Nanobody mutations against a MarR family regulator

The surface this nanobody covers is mostly helical, with lysines and glutamates set among hydrophobic side chains. It belongs to a MarR family transcriptional regulator from Mammaliicoccus. All structures and binding effects here are model predictions, so experiments might show something different.

Target sequence: MESVSVPIRNIVELVVTTKKSKDYVANIKSQFALSFEEIYILVYIYRGEKDCYNVKDIIKQSKFKPYYISKAVQNLKEKGLISKKRNDQDERTVAIQVSKIQHKKIKKLLMEIEAEIL

Starting nanobody: QVQLQESGGGLVQPGGSLTLSCAASGYRDSIYKMGWFRQAPGKENEGVAAILLFINYTTYADSVKGRFTISRDNAKDTVYLRMNSLKPEDTAIYYCASEVVTEDDDVDTIYWGQGTQVTVSS

Numbering runs sequentially along each chain, without an antibody scheme. Each round mutates the parent sequence, meaning the best nanobody so far.

Round 1. What does Y32F/L52Y/F54V do to the starting nanobody?

Prediction: It ranks far worse. In the parent sequence, Y32 hydrogen bonds to target E112 and the backbone of K108 and L109, while binder F54 rests on target L81 and L109. The mutant cannot be placed reliably, so contacts cannot identify the cause.

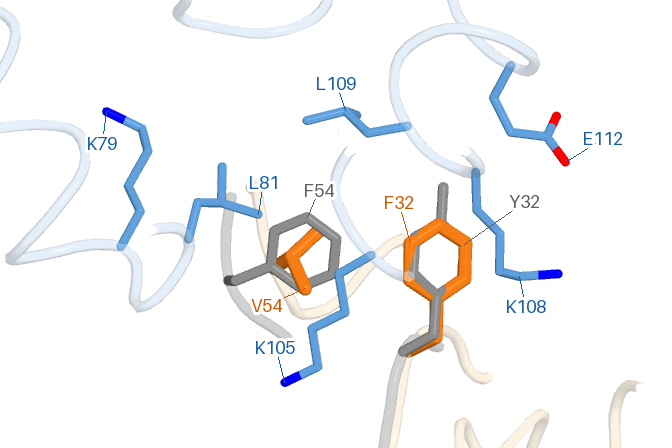
Y32F and F54V are shown with old side chains gray, new ones orange, and target residues, including L81, L109 and E112, blue. The close-ups each come from a single predicted structure, whose polar contacts are dashed; the discussion ignores those that don't recur across predictions.

Round 2. How does Y32F/V101L/E103S compare with the parent sequence?

Prediction: Predicted binding is essentially unchanged, and the parent sequence stays. Binder F32 loses the tyrosine's hydrogen bonds but still lies against target K108 and L109. L101 adds contact with target K105, while the shorter S103 only grazes target K100 and I101. Gains may offset losses.

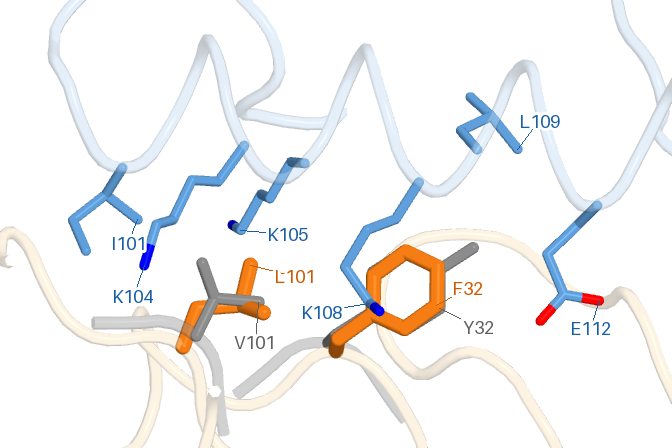
Y32F and V101L appear beside target K105, K108 and L109.

Round 3. What follows from I55V/Y57R/D105S?

Prediction: The design ranks about the same and is not kept. V55 trades target L109 for L34. R57 retains contact with target F32, hydrogen bonds to Q31 and forms a salt bridge with E116. Binder S105 adds a backbone hydrogen bond to target K104, yet the extra polar contacts bring no net advantage.

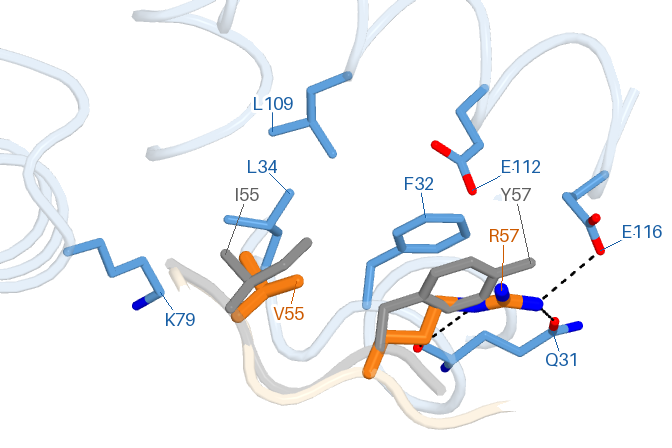
Y57R and I55V are drawn with target Q31, F32, L34 and E116.

Round 4. How does Y57I/V101F/D105G fare?

Prediction: Predicted binding is greatly reduced, with no dependable complex to inspect. Y57 originally leans on target F32, and V101 on target K104 and K108. Phenylalanine might crowd those lysines, or glycine might loosen CDR3, but neither effect is isolated.

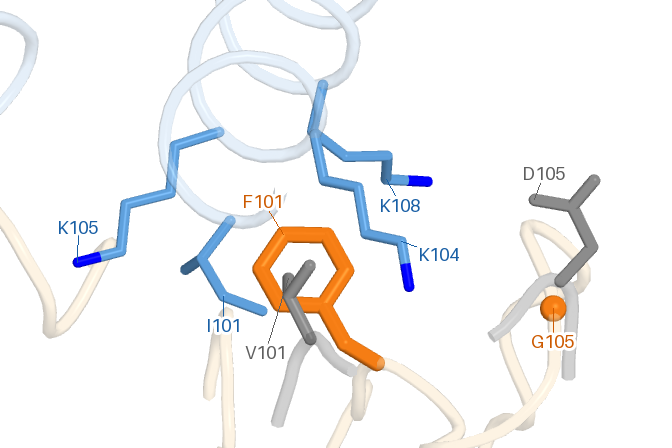
V101F and D105G appear with target I101, K104, K105 and K108.

Round 5. What happens with E99G alone?

Prediction: It ranks worse. Glycine removes a CDR3 salt bridge to target K108, and binder Y32 also loses its hydrogen bonds to the target backbone. This suggests that an acid at position 99 helps seat the nanobody against the lysine-rich helix.

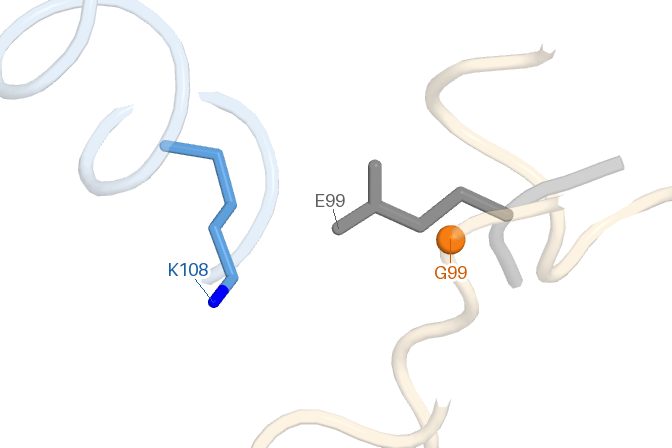
E99G is shown beside target K108.

Round 6. Where does L52Y/V101I/D105N rank?

Prediction: Worse than the parent sequence. Y52 hydrogen bonds to target E112, which leucine hardly reaches, I101 adds target K105, and N105 makes a backbone hydrogen bond to target K104. However, binder Y32 loses its packing on target L109 and its bond to the K108 backbone, which may outweigh those gains.

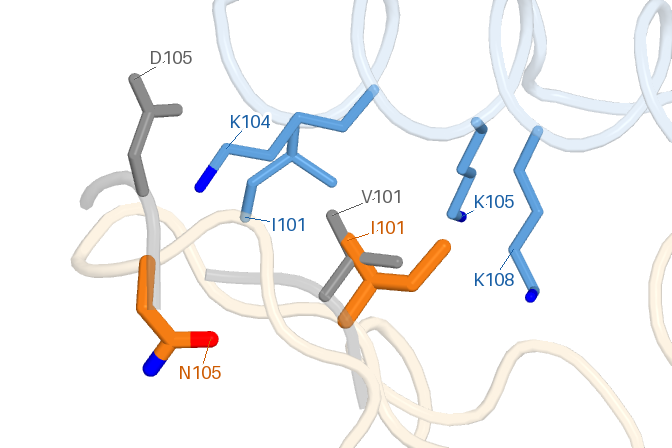
V101I and D105N are drawn near target K104, K105 and K108.

Round 7. What is the effect of Y32Q/F54L/Y57R?

Prediction: Predicted binding is sharply reduced. The mutations remove three aromatic rings that together cover target F32, L81, L109 and nearby lysines. Lost hydrophobic packing is a plausible cause, though no trustworthy pose is available to check it.

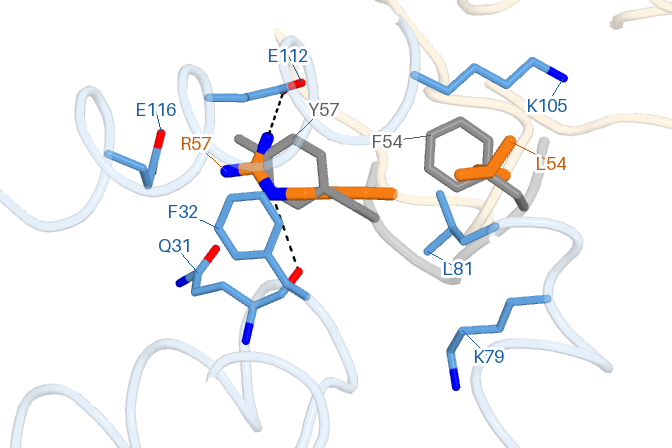
Y57R and F54L appear with target F32, L81 and E116.

Round 8. How does Y32F/K33R/L52I perform?

Prediction: It ranks better and becomes the parent sequence. Binder F32 keeps its packing on target K108 and L109 without the tyrosine's hydrogen bonds. R33 preserves the salt bridge to target E112, and I52 now presses against that glutamate. Binder F54, Y57 and E99 also gain contacts, suggesting a snugger overall fit that cannot be credited to one mutation.

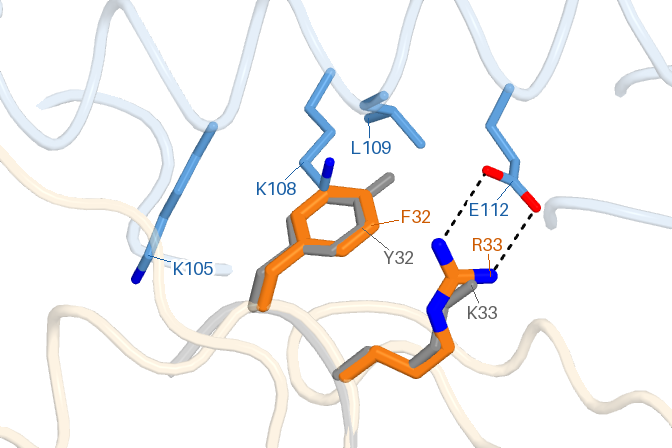
Y32F and K33R are shown with target K108, L109 and E112.

Round 9. What does I52L/I55T/D108W do?

Prediction: The design ranks far worse. L52 shifts from target E112 to target F32, the more polar T55 loses target K79, and W108 settles against target K108. Binder Y57 lets go of target E116, while binder E99 approaches the similarly charged target E112. The interface may have slipped into a less favorable position.

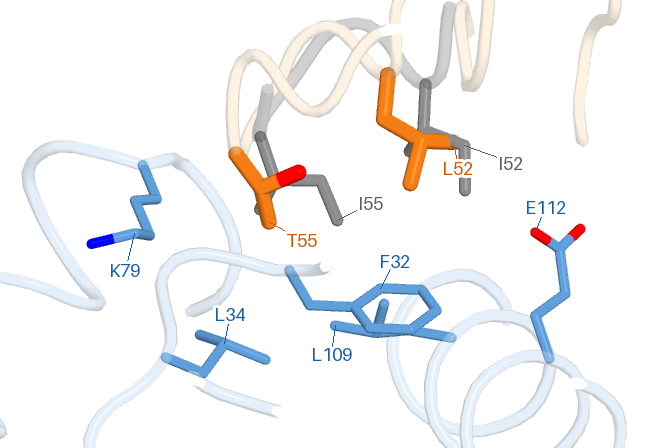
I55T and I52L appear beside target F32, K79 and E112.

Round 10. How does D29Q/F32L/E103R compare?

Prediction: It ranks far worse, and its placement is uncertain. In the parent sequence, D29 and E103 make backbone hydrogen bonds to target K105 and K104, and binder F32 covers target K108 and L109. Added positive charge near these lysines could hurt, as could losing the ring.

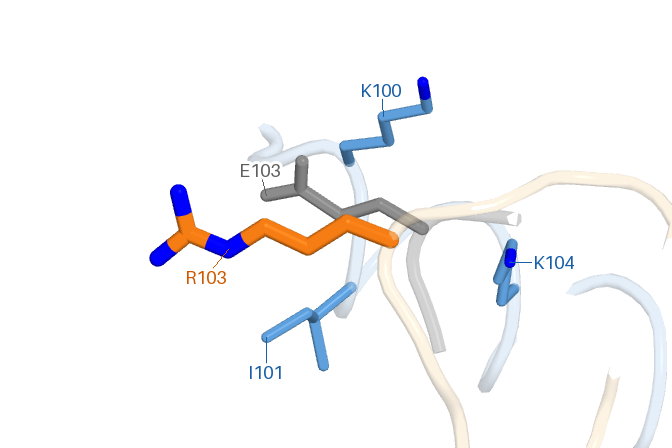
E103R is drawn with target K100, I101 and K104.

Round 11. What does Y57R do by itself?

Prediction: Predicted binding is about unchanged, so tyrosine stays. Arginine still touches target F32, hydrogen bonds to Q31 and replaces the hydrogen bond to E116 with a salt bridge. Meanwhile, binder I52 loses target E112, and CDR3 loses backbone bonds to target K104, perhaps cancelling the benefit.

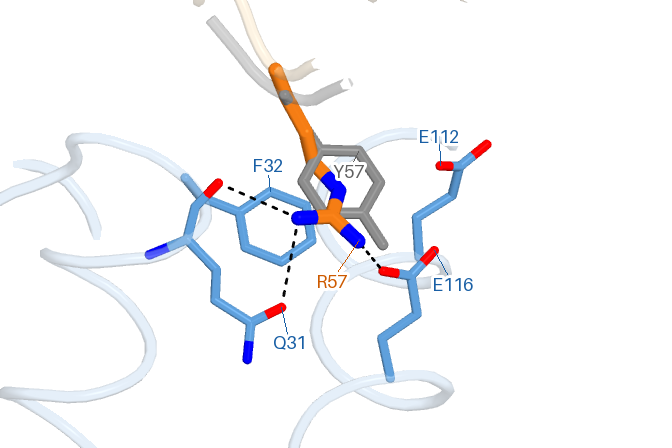
Y57R appears with target Q31, F32, E112 and E116.

Round 12. What comes of L53T?

Prediction: Predicted binding is improved, and T53 joins the parent sequence. Neither leucine nor threonine makes lasting contact with the target from this CDR2 position, so contacts do not explain the result. A smaller, polar side chain might suit the loop's shape or solvent exposure.

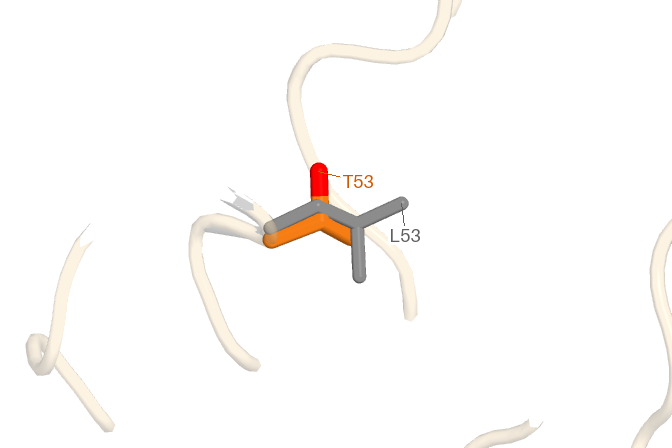
L53T is shown with no target residue near enough to draw.

Round 13. Where does I55V/T102N/D105S rank?

Prediction: Better, and all three mutations carry forward. V55 adds target L34 and L109 to isoleucine's contacts with target F32 and K79. Binder N102 and S105 make backbone hydrogen bonds to target K104 as D104 loses its own, and binder D106 takes over the salt bridge from D105. I55V and D105S also appear in the neutral round 3, so the gain may depend on N102 or the surrounding sequence.

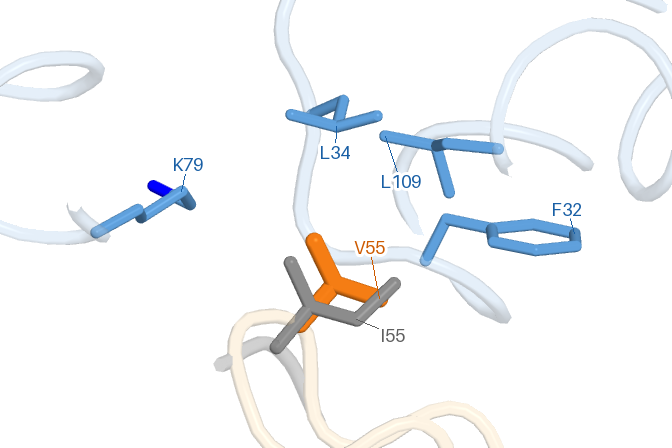
I55V is drawn among target F32, L34, K79 and L109.

Round 14. What happens with R33I/V101Q/D108N?

Prediction: Predicted binding is greatly reduced. The salt bridges from R33 to target E112 and from D108 to target K108 disappear, and Q101 retains target I101 but loses K104 and K105. Binder F32 also leaves target L109, suggesting that the charge pairs may help align the hydrophobic contacts.

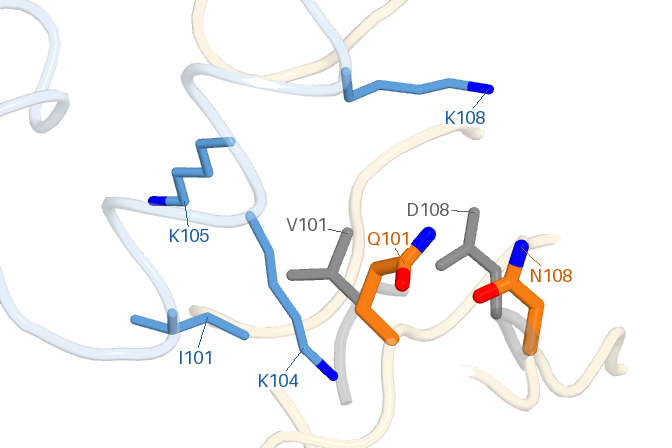
V101Q and D108N appear with target I101, K104, K105 and K108.

Round 15. How does F54Y fare?

Prediction: It ranks worse. Tyrosine keeps phenylalanine's contacts with target K79, L81 and K105 but loses L109. The added hydroxyl probably fits poorly in this patch of leucines and lysine carbon chains.

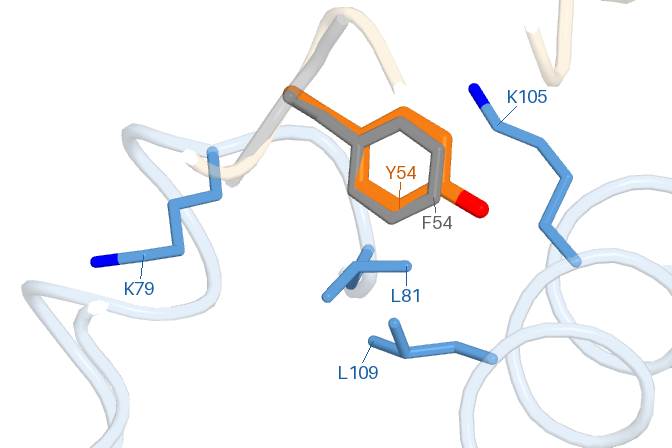
F54Y is shown against target K79, L81, K105 and L109.

Round 16. What is the effect of R33K/F54R/V55T?

Prediction: The mutant ranks far worse. K33 still pairs with target E112, but R54 retains only target K79, and T55 merely brushes target F32. The likeliest explanation is that charged and polar replacements give up the hydrophobic packing of CDR2.

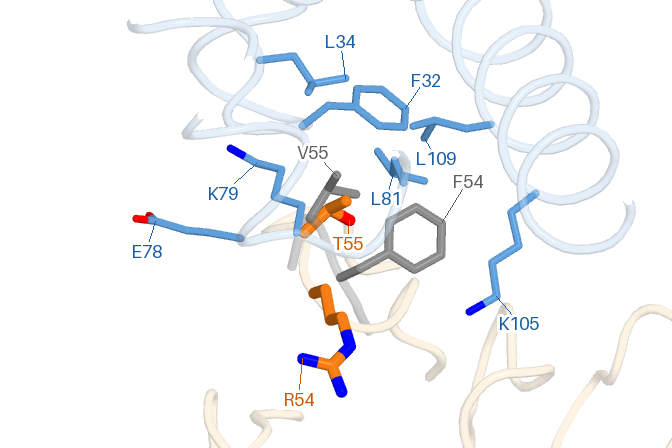
F54R and V55T appear with target F32, L34, K79, L81 and L109.

The best design comes from round 13. It carries Y32F/K33R/L52I/L53T/I55V/T102N/D105S, ranks far better than the start and has a confidently predicted interface.

Final nanobody: QVQLQESGGGLVQPGGSLTLSCAASGYRDSIFRMGWFRQAPGKENEGVAAIITFVNYTTYADSVKGRFTISRDNAKDTVYLRMNSLKPEDTAIYYCASEVVNEDSDVDTIYWGQGTQVTVSS

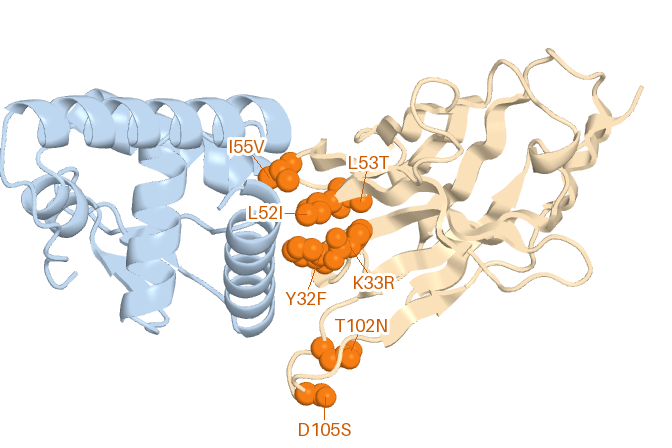
The whole final complex shows the target in pale blue and the binder in pale orange, with side chains that differ from the start as orange spheres.

Against this target, the predictions favor a hydrophobic center flanked by matched charges. The center uses phenylalanine at binder position 54 and valine or isoleucine at 55 to cover target F32, L34, K79, L81 and L109, with an aromatic ring at binder position 32 over target K108 and L109. Around it, the favored binder offers a basic residue at 33 to target E112, acids at 99 and 108 to target K108, and tyrosine or arginine at 57 to target Q31 and E116. It also has threonine at 53, an aliphatic residue at 101, and CDR3 backbone hydrogen bonds to target K104.

The predictions disfavor adding a hydroxyl to binder F54 or replacing E99 with glycine. Less directly, since the mutations come in groups, they also argue against polar residues at binder positions 55 and 101, losing the rings at 32 and 54, and removing acids that face the target's lysines.